The target is D-aminoacyl-tRNA deacylase from Bacteria.

Target sequence: MRLVVQRVLEAGVRVDDTPVATIGTGLLVLAGFGKDDDETLPDSRRWNAMCDKLIDLRIFPDAEGRMNRSLREHGGEVLLVSQFTLYADLRRGRRPSFQTAAPPDTARNLYERLVHDIDARLPGRVSSGIFGALMHVSLINWGPVTLCLDDAELFPEASVAG

Starting binder, a nanobody, with both chains numbered straight through from their first residue: QVQLVESGGGLVQAGGTLKLSCAASGSISSALNMAWYRQAPGKQRELVASINSRGKTIYADSVKGRFTISKDNAENTLYLRMNSLKPEDTAVYYCKALYYEDGKVKSYWGQGTQVTVSS

Structure prediction before any mutation:
């Protein structure tokens, strides 16, 4: 599982010119799943640690302008967007390969579970794109602040379900 | 294939109220997103409001606080309640829905219902 996280003043998603999601201050999160990610991933310690890390990272300004507040403490929102291209293999030629990305049905189920599990942590503060749609994503990056989170890199040992 | 049929349009005086309905032939509980658009004569079609599968709503600035989008999964119907109507709200109002079809997102439109607001 890979997340690209941007701190935003605002973000939104349009599909076929219809605004389907919008947030104010908070996080735009692009989420991708790899070929080794299966339906058991959401039951793992690694999954829960990634969800908790996303919400509790101290990247929001305090009263002195220092990054000492989490998204939870800031009171911001999350916009979750599915992005399988985070698993692009760029090692061969100029054409990206996506063989390392999860199959579409698996990726959709994991994405929908991610939306659910983040919403359980931040009730009413989560918006989502539409999996598999051609999405037009808009944002104003605040800072800028952009982070790349990879669960295999952050939690290299196989997680115990739990 | 989904069919959308709007109703509830008509002539109303400024300051009045209307409730538009959009009946769907497919289940609206499986719709990814539903929306109301409007088109005034000589103008481009514009978003009025949208609602997603979790009930979160988006409104155009021109209608915030006056219009309310809602859906009733049991009645299989999308609604738009329009309060404090203005002559500028005169338009044909269209229902739109987004569905998965064959692994892709497909949009469906209704035929529209006329709303006319007299001064």
């Amino acid at each position: 599982m890979r997340l690209v996280v941007q701190r935003v003043l605002e973000a939104g998603v349009r599909v076929d010119d219809t605004p389907v999601a919008t947030i104010g201050t908070g996080l735009l999160v692009l989420a991708g799943f790899g070929k080794d990610d299966d339906e058991t991933l959401p039951d793992s310690r690694r999954w829960n640690a990634m969800c908790d890390k996303l919400i509790d990272l101290r990247i929001f300004p305090d009263a002195e302008g220092r990054m000492n507040r989490s998204l939870r403490e800031h009171g911001g929102e999350v916009l979750l967007v599915s992005q399988f291209t985070l698993y692009a293999d760029l090692r061969r030629g100029r054409r990206p390969s996506f063989q390392t990305a999860a199959p579409p049905d698996t990726a959709r189920n994991l994405y929908e579970r991610l939306v659910h599990d983040i919403d359980a942590r931040l009730p009413g503060r989560v918006s989502s794109g539409i999996f598999g749609a051609l999405m037009h994503v808009s944002l104003i990056n605040w800072g800028p602040v952009t982070l790349c989170l990879d669960d295999a890199e952050l939690f290299p040992e196989a997680s115990v379900a739990g | 294939q989904v069919q959308l049929v709007e109703s509830g349009g008509g002539l109303v005086q400024a300051g009045g109220t209307l409730k538009l309905s959009c009946a769907a032939s497919g289940s609206i509980s499986s719709a990814l997103n539903m929306a109301w658009y409007r088109q005034a004569p000589g103008k481009q079609r514009e978003l009025v409001a949208s609602i997603n599968s979790r009930g979160k709503t988006i409104y155009a600035d021109s209608v915030k606080g006056r219009f309310t989008i809602s859906k009733d999964n049991a009645e299989n119907t999308l609604y738009l309640r329009m309060n404090s109507l203005k002559p500028e709200d005169t338009a044909v109002y269209y229902c739109k829905a987004l569905y998965y079809e064959d692994g892709k997102v497909k949009s469906y439109w209704g035929q529209g219902t006329q709303v006319t607001v007299s001064s």

The structures and the binding outcomes here all come from computer models, not measurements, so real experiments could turn out differently.

We begin with V105A. V105 sits in CDR3 of the nanobody, where its side chain packs against A133, in a loop of the target. The mutation keeps the position nonpolar but trims the side chain to a single methyl group. It is through V105A that the binder is modified, and its predicted affinity for the target falls sharply. The model no longer settles on a reliable placement for the binder, so there are no new contacts to read. One plausible inference is that alanine is too small to fill the space valine occupies. V105 stays.

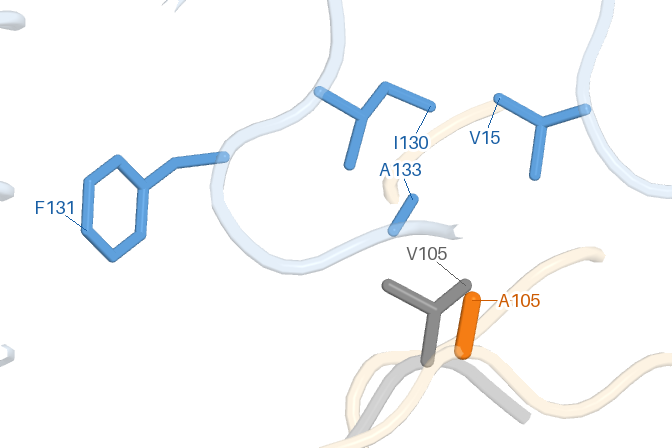
Close-up of V105A near the target's V15, I130, F131 and A133, with the old side chain in gray, the new one in orange and the target's residues in blue. Each close-up shows one of several predicted models, with close polar atoms joined by dashes; the description keeps to bonds found in a majority of the models.

Next comes L98M, also in CDR3. L98 packs on the target's V15, which lies in a strand. Methionine is nonpolar like leucine, but longer and unbranched. Flagging L98M — probably tighter than the best design so far. In the model, M98 still packs on V15 and now also reaches T18 and V20 on the target. The wider nonpolar contact is a likely reason for the predicted gain. L98M is carried forward, and every design from here on contains M98.

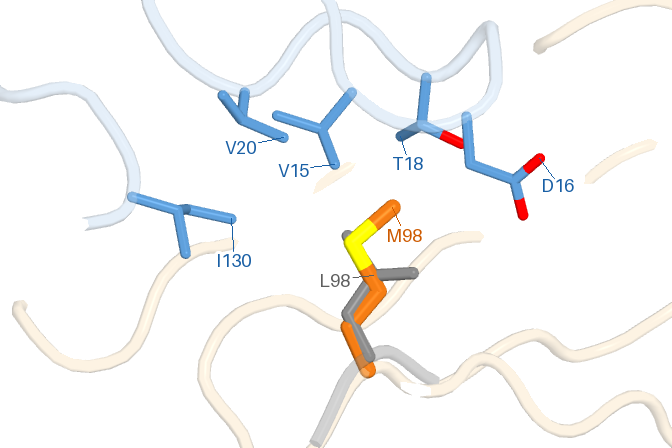
Close-up of L98M, with the target's V15, D16, T18, V20 and I130.

S107Y changes a residue near the end of CDR3. S107 is small and polar, and it hydrogen-bonds to the target's D16, an acidic loop residue. Tyrosine keeps a hydroxyl group but adds a large aromatic ring. Computed scoring of S107Y against the target places it far below the best design so far. Y107 packs on V15 and D16, but the hydrogen bond to D16 is gone, and so is the one that the binder's Y100 makes to the backbone of F131. The ring is probably too bulky for this spot, and the change is felt elsewhere in the interface. S107 is kept.

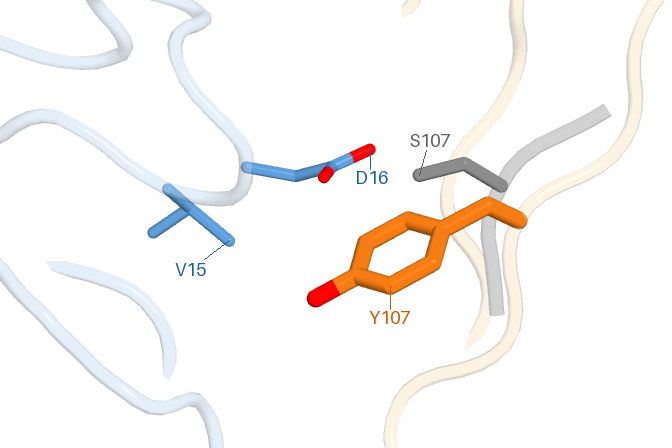
Close-up of S107Y beside the target's V15 and D16.

N33K moves to CDR1. N33 is polar but uncharged, and it packs on V20, a nonpolar strand residue of the target. Lysine is longer and carries a positive charge. It seems that N33K, when placed in the best design so far, is strongly unfavorable to predicted binding. The model finds no dependable pose for K33. A likely reason is that a long, charged side chain is poorly matched to the nonpolar surface around V20. N33 remains.

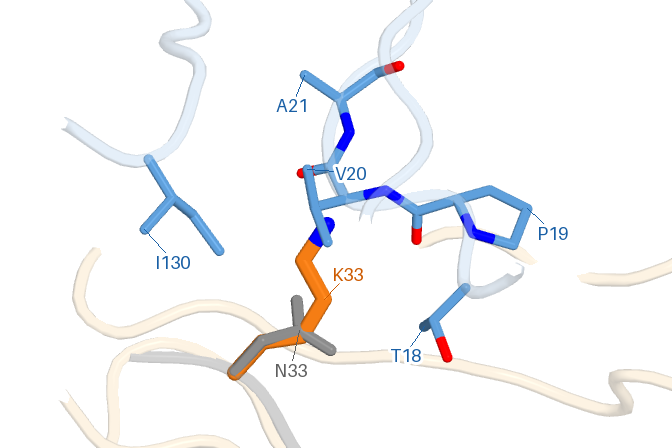
Close-up of N33K, laid onto the earlier design's pose, with the target's T18, P19, V20, A21 and I130.

S107A returns to the end of CDR3, where S107 hydrogen-bonds to the target's D16. Alanine is about as small as serine but has no hydroxyl group, so this mutation asks how much that bond matters. The log entry for S107A reads: binder likely on par with the best design so far. A107 makes only marginal contact with D16. The side chain's hydrogen bond therefore seems to add little to the predicted binding. With no gain to justify a change, S107 stays.

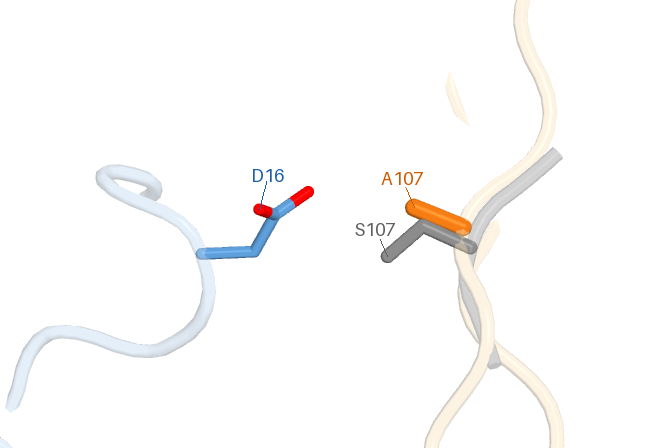
Close-up of S107A beside the target's D16.

K56V alters CDR2. K56 is long and positively charged, and it hydrogen-bonds to the backbone of G124 and V126 and to S127 on the target. Valine is shorter, branched and nonpolar. The K56V variant's engagement with the target likely fades. V56 has no lasting contact with the target. The probable reason is simple: valine can't replace the polar contacts that lysine makes here. K56 is retained.

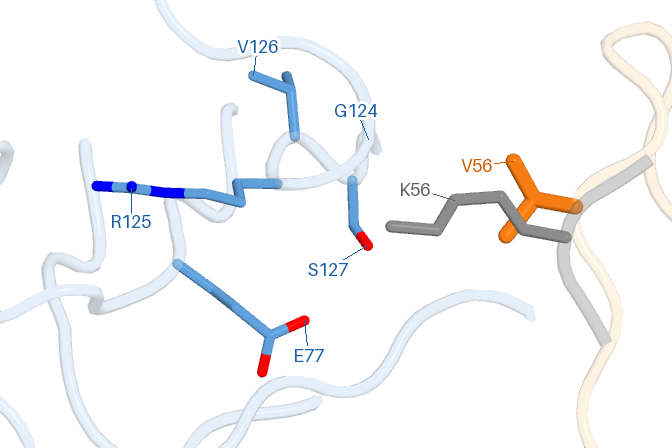
Close-up of K56V, with the target's E77, G124, R125, V126 and S127.

S50M also falls in CDR2. S50 is small and polar, and its side chain hydrogen-bonds to the backbone of the target's P19. Methionine is larger and nonpolar. It is through S50M that the binder is modified, and its predicted affinity for the target falls. M50 packs on V20, but the hydrogen bond to P19 is lost, and the binder's N33 no longer packs on V20. The new nonpolar contact apparently doesn't make up for what the larger side chain displaces. S50 is kept.

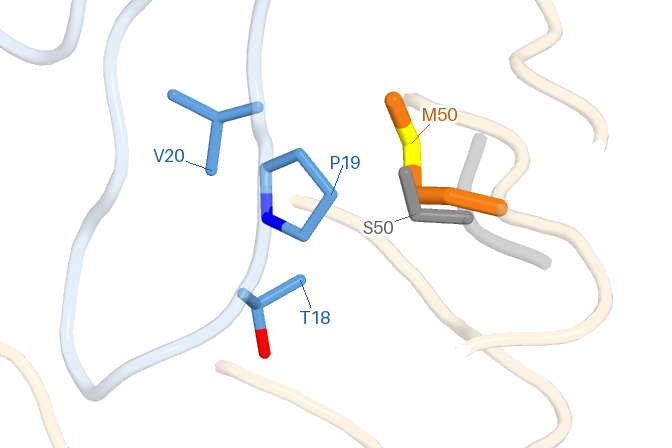
Close-up of S50M, with the target's T18, P19 and V20.

L32P takes us back to CDR1. L32 packs on I130, a nonpolar loop residue of the target. Proline is also nonpolar, but more compact, and its side chain closes back onto the binder's own backbone. Flagging L32P — probably tighter than the best design so far. P32 still packs on I130, just as leucine did, so the contacts don't explain the predicted gain. L32P is carried forward, and the best design so far now has both P32 and M98.

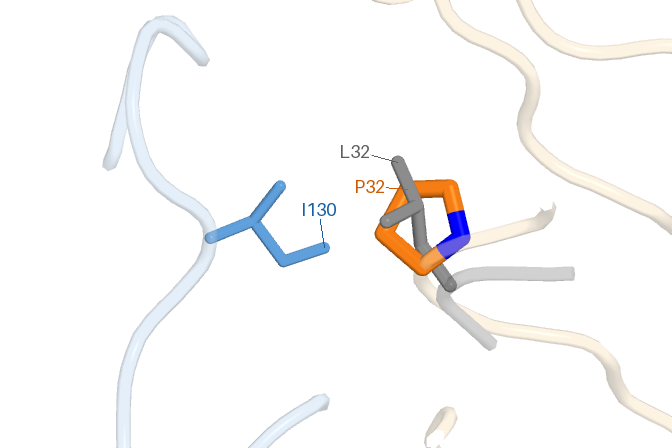
Close-up of L32P beside the target's I130.

N33D tests the position next door. N33 still packs on the target's V20. Aspartate is nearly the same size as asparagine, but it carries a negative charge. Computed scoring of N33D against the target places it far below the best design so far. D33 now packs on I130 instead of V20. Elsewhere, the binder's P32 loses its contact with I130, and Y100 loses its hydrogen bond to the backbone of F131. Since the two side chains are so alike in size, the added charge is the likely culprit. N33 stays.

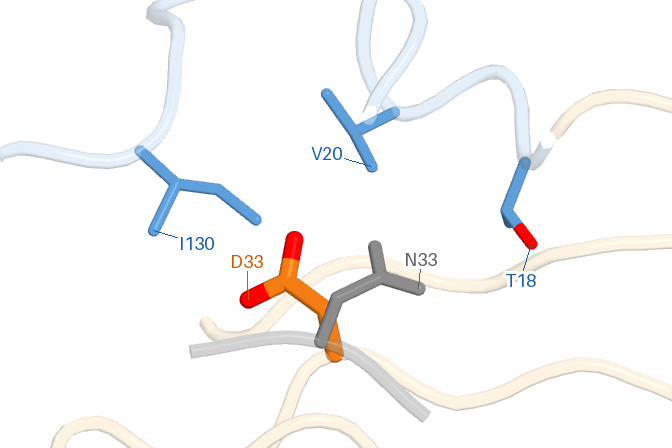
Close-up of N33D, with the target's T18, V20 and I130.

I58Y changes a nonpolar residue in CDR2. I58 packs on a run of the target's strand: P19, V20, A21 and T22. Tyrosine is larger and aromatic, with a polar hydroxyl group. It seems that I58Y, when placed in the best design so far, is strongly unfavorable to predicted binding. Y58 keeps its contact with A21 and T22 and gains a hydrogen bond to S127, but it gives up P19 and V20. The binder's S50 also loses its hydrogen bond to the backbone of P19. Tyrosine is probably too large to sit where isoleucine does. I58 is retained.

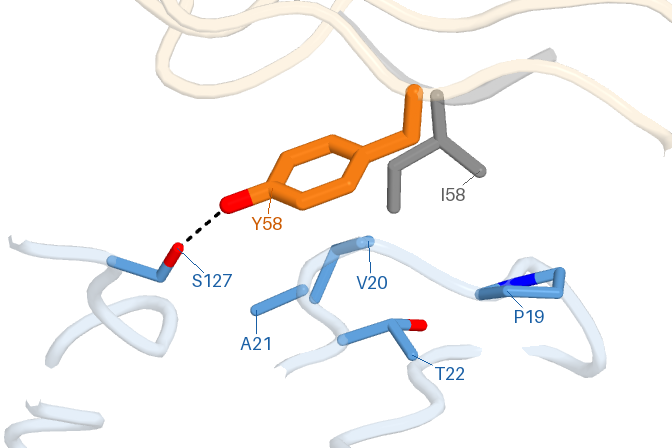
Close-up of I58Y, with the target's P19, V20, A21, T22 and S127.

R54G trims CDR2 severely. R54 packs on V115 and forms a salt bridge with D119, both in a helix of the target. Glycine has no side chain with which to do either. The log entry for R54G reads: binder likely on par with the best design so far. G54 makes no stable contact with the target, and the binder's K56 loses its hydrogen bond to the backbone of G124. On paper these are real losses, and the contacts don't explain why the prediction barely moves. R54 stays in the design.

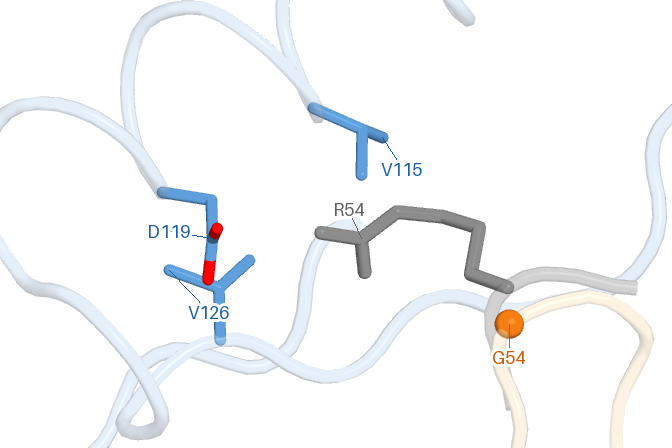
Close-up of R54G, with the target's V115, D119 and V126.

Y100W swaps one aromatic residue for another in CDR3. Y100 packs on R108 and F131 of the target, and its side chain hydrogen-bonds to the backbone of F131. Tryptophan is larger. The Y100W variant's engagement with the target likely fades. W100 packs on I130, F131, G132 and A133, but it loses both R108 and the hydrogen bond. More neighbors don't mean better predicted binding here, and the lost hydrogen bond may be part of the reason. Y100 is kept.

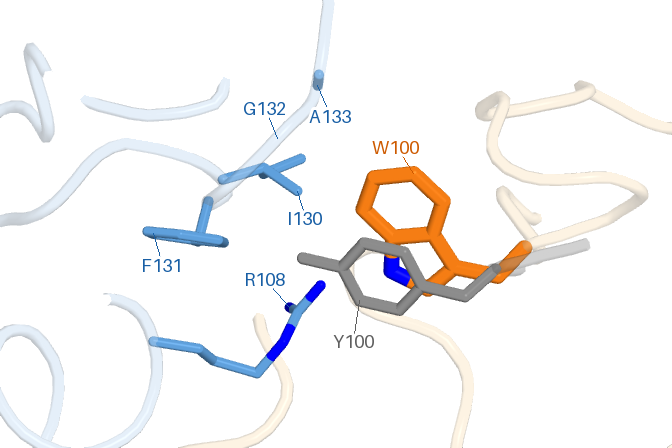
Close-up of Y100W, with the target's R108, I130, F131, G132 and A133.

V105F returns to the CDR3 valine that packs on the target's A133. This time the side chain grows, from valine to a large aromatic ring. It is through V105F that the binder is modified, and its predicted affinity for the target falls sharply. Once again the model gives no trustworthy placement, so there are no contacts to interpret. Together with V105A, this suggests a site that is sensitive to size in both directions. V105 remains.

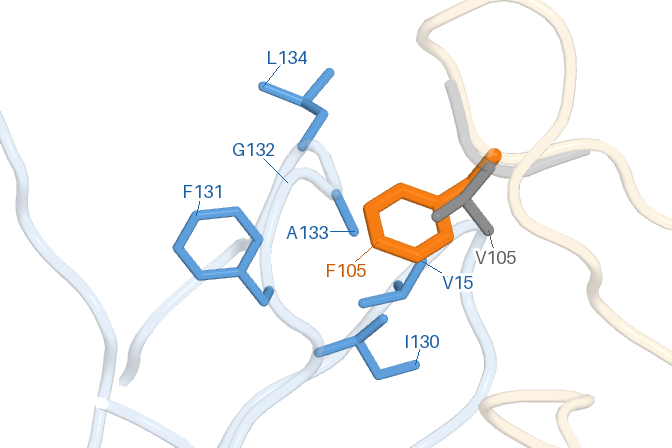
Close-up of V105F, laid onto the earlier design's pose, with the target's V15, I130, F131, G132, A133 and L134.

S107T is a gentler change at the CDR3 serine that hydrogen-bonds to D16. Threonine keeps the hydroxyl group and adds one methyl group. Flagging S107T — probably looser than the best design so far. T107 still hydrogen-bonds to D16, so the listed contacts don't account for the predicted loss. The added bulk is a reasonable suspect, given that the smaller alanine is tolerated and the much larger tyrosine is not. S107 stays.

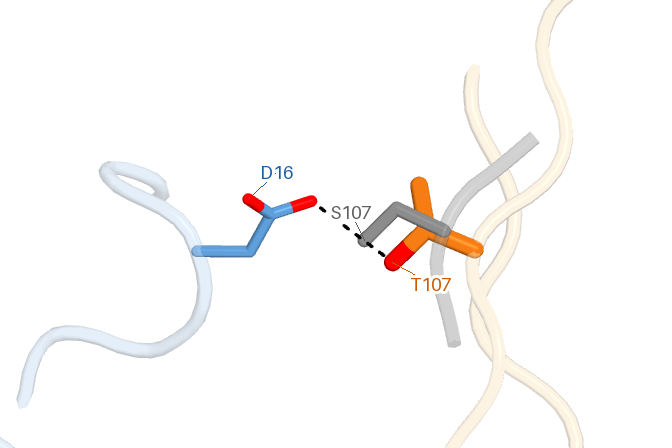
Close-up of S107T beside the target's D16.

Y100R replaces the CDR3 tyrosine, which packs on R108 and F131 and hydrogen-bonds to the backbone of F131, with a long, positively charged residue. Computed scoring of Y100R against the target places it level with the best design so far. R100 keeps all of those contacts, though its charge now sits close to the like charge of the target's R108. The preserved contacts may offset that repulsion. Y100 is retained.

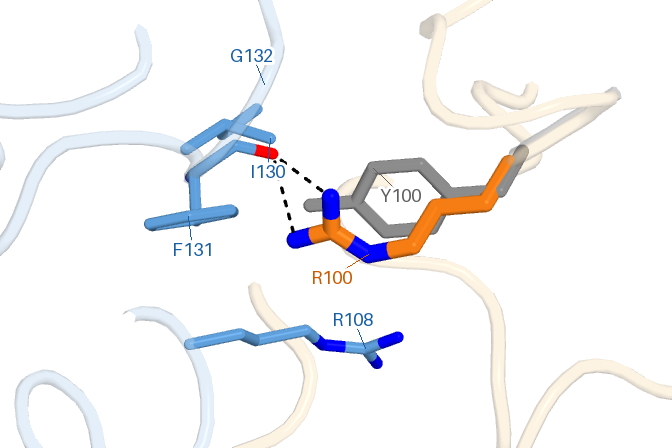
Close-up of Y100R, with the target's R108, I130, F131 and G132.

M98F revisits CDR3, where M98 packs on V15, T18 and V20 of the target. Phenylalanine is also nonpolar, but it has a flat aromatic ring in place of a flexible chain. It seems that M98F, when placed in the best design so far, is favorable to predicted binding. F98 packs on V15, D16 and T18, giving up V20, while the binder's V105 now packs on I130 as well as A133. A broad aromatic surface seems to suit this site, perhaps helped by the extra contact from V105. M98F is carried forward.

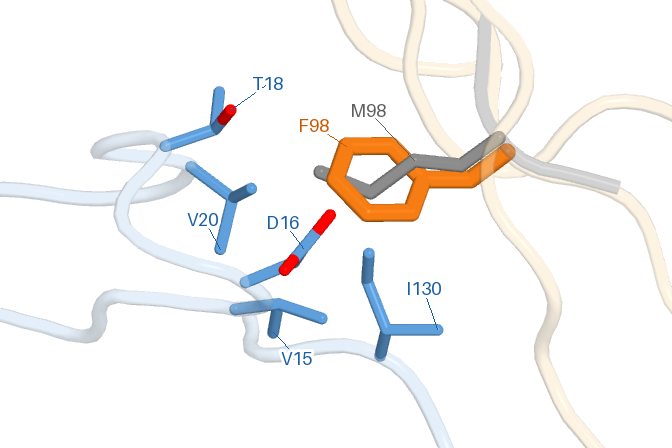
Close-up of M98F, with the target's V15, D16, T18, V20 and I130.

The overall best design is therefore the starting nanobody with L32P and L98F, the latter reached by way of methionine. It is predicted to bind far better than the start.

Final binder sequence: QVQLVESGGGLVQAGGTLKLSCAASGSISSAPNMAWYRQAPGKQRELVASINSRGKTIYADSVKGRFTISKDNAENTLYLRMNSLKPEDTAVYYCKAFYYEDGKVKSYWGQGTQVTVSS

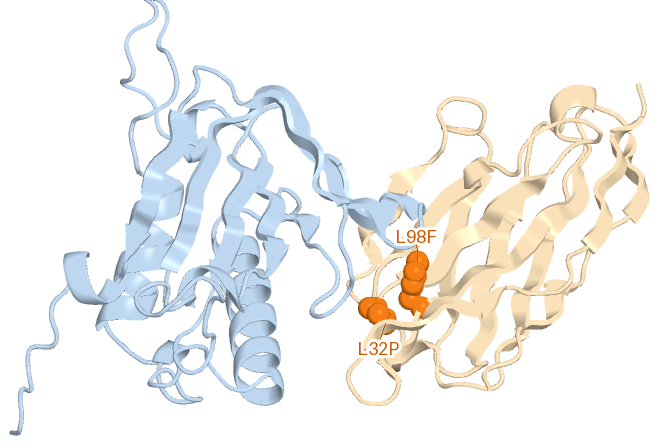
The whole final complex, with the target in pale blue, the binder in pale orange and the side chains that differ from the start as orange spheres.

What, then, does this target want from a binder? The predictions favor a large nonpolar side chain at position 98, set against V15 and T18: methionine does better than leucine, and phenylalanine better still. They favor valine at 105, near I130 and A133, since both a smaller and a larger nonpolar residue are heavily penalized. At 58, isoleucine suits the strand from P19 to T22 better than tyrosine does. Proline is favored over leucine at 32, though the contacts don't tell us why.

Polar positions call for more care. At 33, avoid charge of either sign and keep the neutral asparagine beside V20. At 50, a small serine that can reach the backbone of P19 is preferred to methionine, and at 56 lysine's polar contacts are preferred to valine. Position 107 should stay small: serine and alanine look equivalent, while threonine and tyrosine do worse. At 100, tyrosine and arginine both hold the backbone of F131 and come out level, whereas tryptophan loses that bond and does worse. Position 54 looks tolerant, since even glycine costs little.

Some of the interface was never varied. Y37 hydrogen-bonds to D17 and T18, L47 packs on P19, and K96 forms a salt bridge with D16. These contacts look sensible to preserve, but no mutation here tests how much they matter.